Editing a minibinder against a bacterial DUF3291 domain-containing protein

The binder covers a mixed surface on a bacterial DUF3291 domain-containing protein: a helical stretch of hydrophobic and charged side chains, a small patch of strand, and nearby loops. All structures and outcomes here come from computation, so they may differ from what an experiment would measure.

Target sequence: MHLAELNISFAKANIDDPLLKDFVDNIPSVNATAESSRGYVWRFKDSYSKVLSYRLFGNPNTLINLSVWESADALKQFMFETHHLDIMKRRNEWFEKPSSHNFVMWWIPKGHIPSLEEAKERLEHLREHGESEYAFTFRQFFEPSDSGATTETAQNQM

Starting binder, 70 residues: LDLDATILEIIPDPYAPPEEADRQVFVIAEVRPVGSTDSIIVTVQADTKIYPTRADLVERVKEEVREMLQ

Predicted complex (target, then binder):
Amino acid sequence: MHLAELNISFAKANIDDPLLKDFVDNIPSVNATAESSRGYVWRFKDSYSKVLSYRLFGNPNTLINLSVWESADALKQFMFETHHLDIMKRRNEWFEKPSSHNFVMWWIPKGHIPSLEEAKERLEHLREHGESEYAFTFRQFFEPSDSGATTETAQNQM
Amino acid sequence: LDLDATILEIIPDPYAPPEEADRQVFVIAEVRPVGSTDSIIVTVQADTKIYPTRADLVERVKEEVREMLQ
């Protein structure tokens, strides 16, 4: 199994606005870091399409980050790499505070590439039901099921 | 397994939903087995209502690393 991750953020202004300059200037280096990270598999490369952002999330200033990783450790290593971490700490300068869940993970078969529609459905499931094997966060993480069908019951919080 | 953990940073979880924003953190820590000079840097998600003190967060980090080593 591979781990898929979606996060969305609503920018405070148009991507061309001087308010977002520092964020935009760092995009190429952050993408290069992700692509060179151990356990990186794939990322969606049209993160700033106003048409897709509006159609899927009702806001043309939506940043869409969808990526695939070999493991949760691989994703965490990228997320907390120093350069990405510095950007993440500054999010409130560029992006509105979320009104609901804006980050979701789910397991996919190796070789599967998730669509934006699939990712949106997983985020909506998380928003309606909370964390589950189907859609989860680091607050309540779920391991992948065995390929032969699982008999293990997920535990509540520890 | 006896571990030493030193918290390097505690960061509010930027992905926490609004109702959780004041509880959910990521803890960045250096962890090593007692008596070893080798260490790793880990990042661990924690709920500060369950782990309200810095000492509690150190234990949360150690719990996570013990699970990784199984």

Each candidate is made from the best design so far, called the parent, and compared with it. All edits are in the binder, and target residues are labelled as such.

Candidate 1 is E9D/M68L. E9, in the first strand, forms a salt bridge with target K89, while helical M68 has no lasting contact. The variant is predicted to be about as good a binder as the parent, which stays. D9 keeps the bridge, suggesting that a shorter acid can serve here.

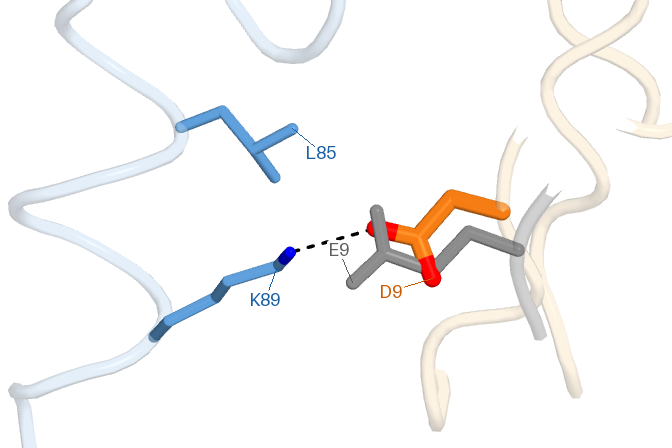
E9D near target L85 and K89, with the old side chain gray, the new one orange and target residues blue. In every panel, a dashed line is a polar contact in that particular model; the discussion ignores those that don't recur across predictions.

Candidate 2 is E20W/I41K. Loop residue E20 pairs with target R139, and I41, in the third strand, has no stable partner. In the modelled complex, the variant binds more favorably and becomes the parent. W20 lies against target R139, and K41 against target E81. An indole beside arginine and a lysine near an acid could each help.

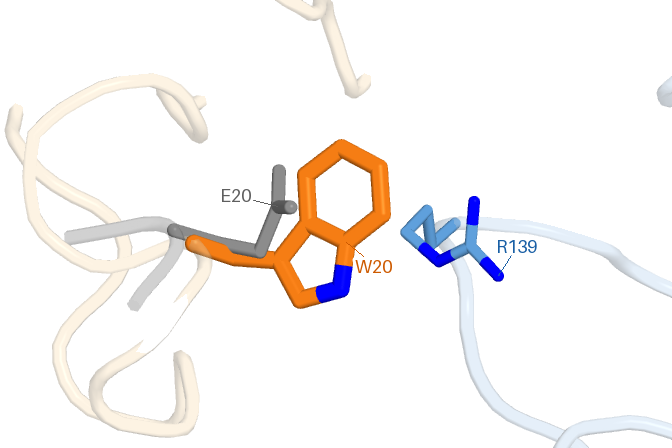
E20W beside target R139.

Candidate 3 is I11D/P52F. First-strand I11 rests against target L85 and K89, while loop residue P52 has no regular contact. The predicted effect on binding is strongly negative, and the parent stays. No reliable pose emerges. Placing a charge against leucine is a plausible cost, though losing the proline may also matter.

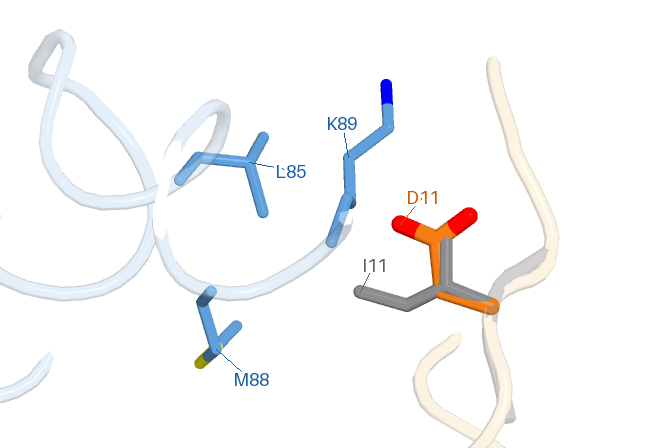
I11D overlaid on the parent's pose, with target L85, M88 and K89.

Candidate 4 is Y15D/Q24W. Loop residue Y15 touches target N7, M79, M88 and F103, and second-strand Q24 touches target R139. The pair is predicted to be unfavorable for binding and is dropped. The binder's placement is uncertain. Aspartate probably suits this largely hydrophobic patch poorly, but the bulk of W24 could also be responsible.

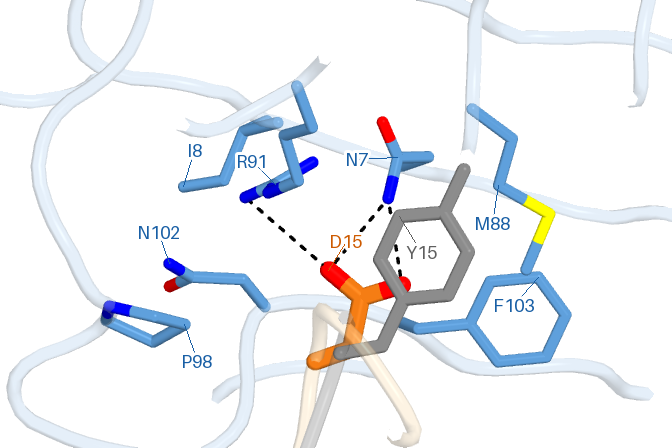
Y15D among target residues including N7, M88, R91 and F103.

Candidate 5 is I28R. In the parent, second-strand I28 touches target L85. The modelled interaction gains greatly in strength, and this variant becomes the parent. R28 retains that contact, lies against target F80, hydrogen-bonds to its backbone and forms a salt bridge with target E81. Arginine seems to fit because its stem covers hydrophobic surface while its tip reaches polar partners. Binder K41 also gains a backbone hydrogen bond with target Q77.

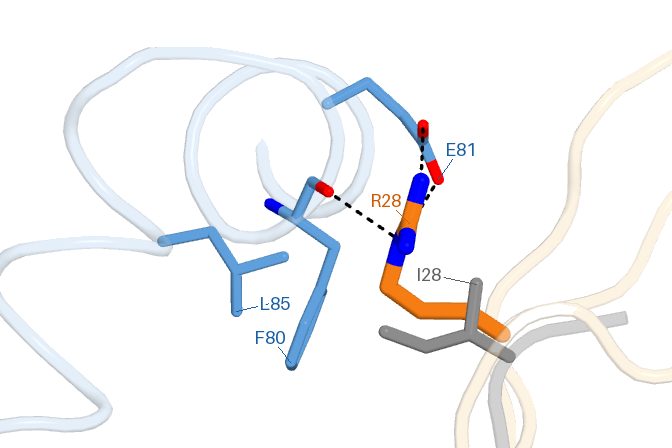
I28R with target F80, E81 and L85.

Candidate 6 is Y15F/E19S. Y15 now touches target N7, R91 and F103, while E19, in the same loop, has no persistent partner. The variant is a better predicted binder and becomes the parent. F15 meets target M79, M88 and F103, a reasonable setting for a ring without a hydroxyl. Binder W20 adds target H101 and T137, and binder I11 adds target F80. Either edit could account for the gain.

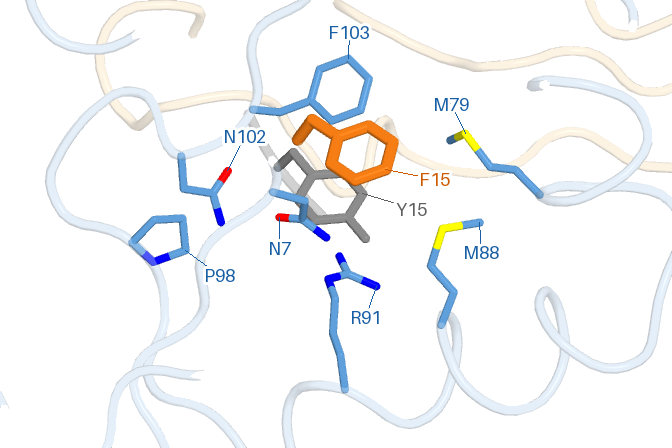
Y15F among target residues including N7, M79, M88 and F103.

Candidate 7 is F15Y/Q45S. F15 sits against target M79, M88 and F103, and third-strand Q45 against target F138 and R139. The variant is computed to bind more favorably, and both edits carry forward. Y15 touches target N7 and F103, S45 keeps only target F138, and binder I11 leaves target F80. Since swaps in both directions at position 15 accompany gains, the serines may be what helps, although neither is tested alone.

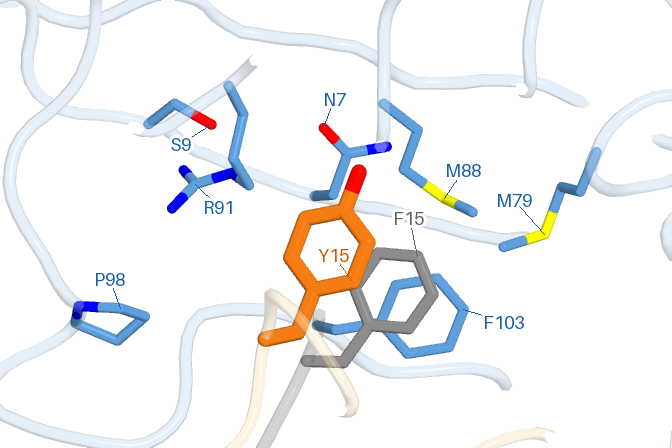
F15Y among target residues including N7, M79, M88 and F103.

Candidate 8 is R28K/E64K. R28 engages target F80, E81 and L85, and helical E64 forms a salt bridge with target K76. The expected effect on binding is strongly negative, so the parent stays. K28 keeps the hydrogen bond and salt bridge but loses the packing against target F80 and L85, while K64 loses its partner. Both reduced packing and charge reversal are plausible causes.

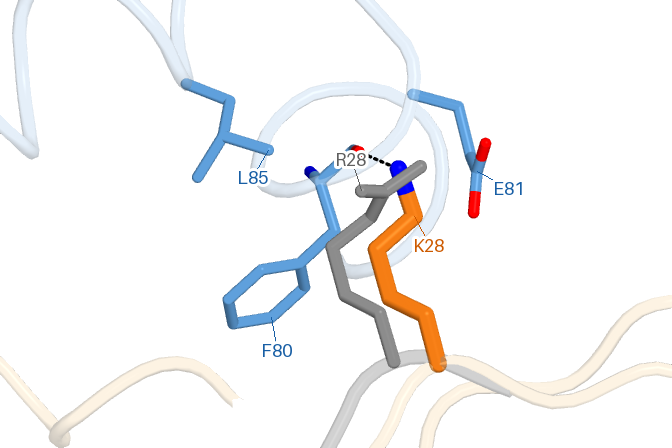
R28K with target F80, E81 and L85.

Candidate 9 is P17S/E67N. Loop residue P17 lies against target S100 and H101, while helical E67 has no lasting contact. The pair is predicted to be very unfavorable and is dropped. The binder shifts, S17 keeps only target H101, and N67 grazes target T153. Binder P14 loses its backbone hydrogen bond to target R91, and binder W20 leaves target H101 and T137. Proline may hold this loop in shape.

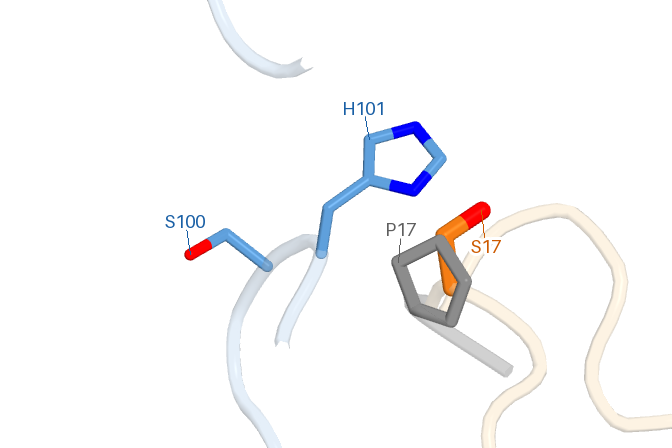
P17S beside target S100 and H101.

Candidate 10 is W20E/K41I, restoring two starting residues. W20 touches target H101, T137 and R139, while K41 touches target E81 and has a backbone hydrogen bond with target Q77. The modelled interaction loses much of its strength, and the parent stays. E20 makes only a salt bridge with target R139, and I41 just brushes target Q77 and E81. The bridge apparently cannot replace what is lost.

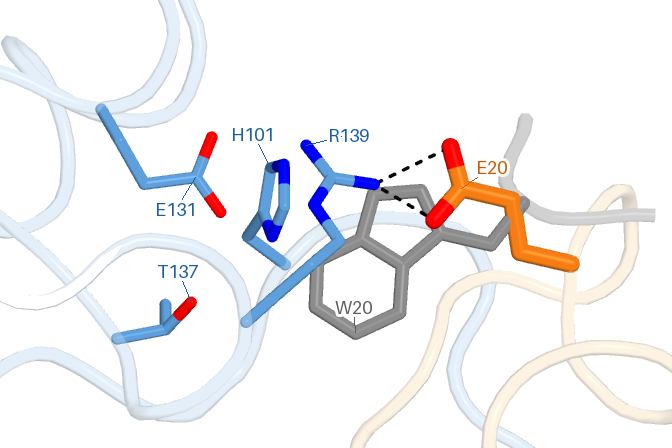
W20E with target H101, E131, T137 and R139.

Candidate 11 is P17S/F26M. P17 touches target S100 and H101, and second-strand F26 meets target F80 and F138. The variant is a far worse predicted binder and is set aside. M26 keeps both partners, but the loop loses the same contacts as in candidate 9. That repetition points toward P17S, without clearing F26M.

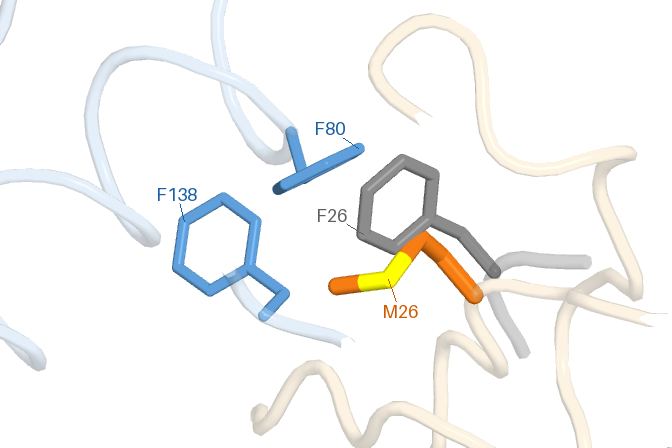
F26M with target F80 and F138.

Candidate 12 is E67T. Helical E67 has no consistent target partner. In the modelled complex, the variant binds about as favorably as the parent, which stays. T67 finds no partner either, as expected of a position outside the interface.

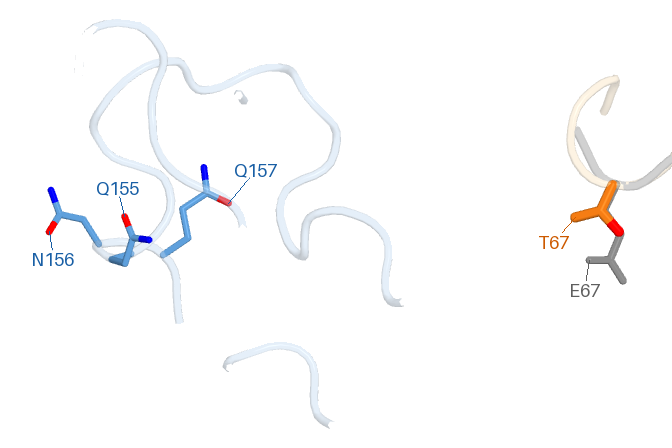
E67T with target Q155, N156 and Q157.

Candidate 13 is Y15H/R28K. Y15 touches target N7 and F103, and R28 engages target F80, E81 and L85. The computed effect on binding is strongly negative, and neither edit is kept. The pose is too uncertain to explain this through contacts. R28K again accompanies a large loss, but the smaller, more polar histidine may contribute.

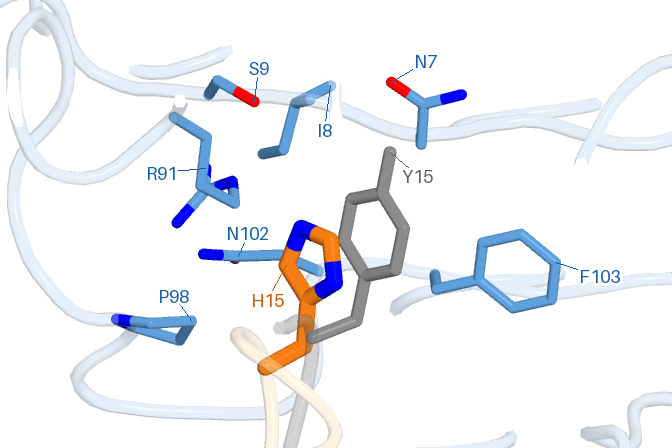
Y15H overlaid on the parent's pose, with target residues including N7, R91 and F103.

Candidate 14 is W20E alone. W20 spans target H101, T137 and R139. The edit is predicted to be very unfavorable and is dropped. E20 pairs only with target R139, binder P14 loses its hydrogen bond to target R91, and binder P17 leaves target S100. This edit could by itself explain candidate 10. The broad indole probably both covers the target and steadies the loop.

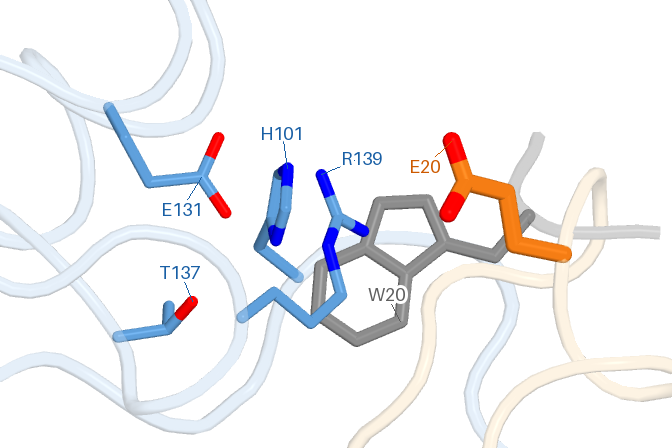
W20E with target H101, E131, T137 and R139.

Candidate 15 is W20D/S45Y. W20 covers target H101, T137 and R139, and S45 touches target F138. The predicted interaction weakens greatly, so the parent stays. D20 has no stable contact, while Y45 reaches target F138 and R139. Losing the indole is the likely cost, which leaves the effect of tyrosine unresolved.

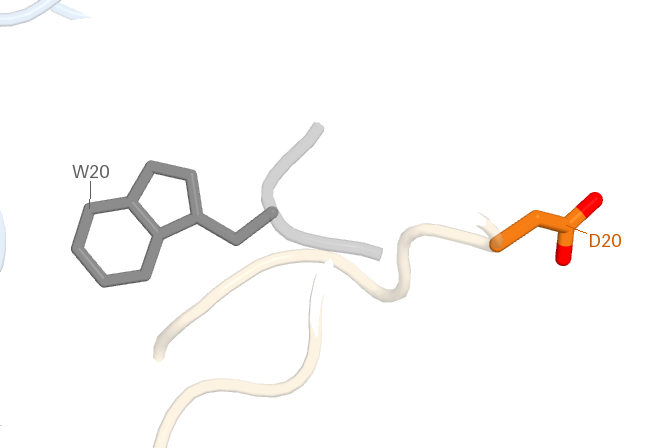
W20D with the parent overlaid on the new pose and no target residue near enough to draw.

Candidate 16 is P18E/W20D. Loop residue P18 touches target S99, and W20 touches target H101, T137 and R139. The variant is expected to be a much worse binder and is not kept. It has no dependable pose. The result fits the other acidic replacements of W20, though removing proline may also loosen the loop.

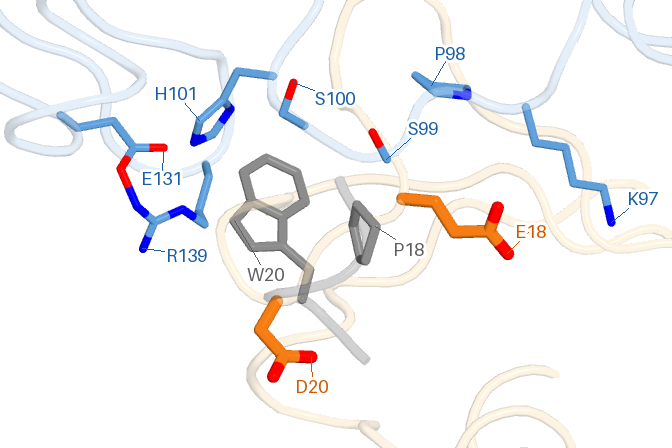
P18E/W20D with target residues including S99, S100, H101 and R139.

The best design is candidate 7, which carries E19S/E20W/I28R/I41K/Q45S. It has a confidently modelled interface and is predicted to bind far better than the start.

Final binder: LDLDATILEIIPDPYAPPSWADRQVFVRAEVRPVGSTDSIKVTVSADTKIYPTRADLVERVKEEVREMLQ

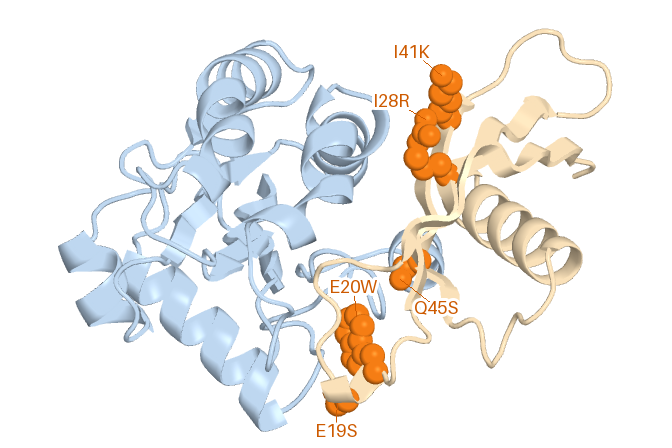
The final complex, with the target pale blue, the binder pale orange and side chains that differ from the start as orange spheres.

The predictions most clearly favor two binder residues, each supported by a single edit: arginine at 28, combining packing and polar bonds at target F80, E81 and L85, and tryptophan at 20, covering target H101, T137 and R139. Paired edits give more tentative support to hydrophobic I11, tyrosine or phenylalanine at 15, and proline at 17. The favored design also places F26 against target F80 and F138, K41 beside target E81, and acids at 9 and 64 opposite target K89 and K76, though their separate contributions are unknown. The predictions argue against acids at binder position 20 and, less certainly, against acids at 11 or 15, serine at 17 and lysine at 28. At both 20 and 28, they favor a side chain that packs broadly over one that mainly pairs charges.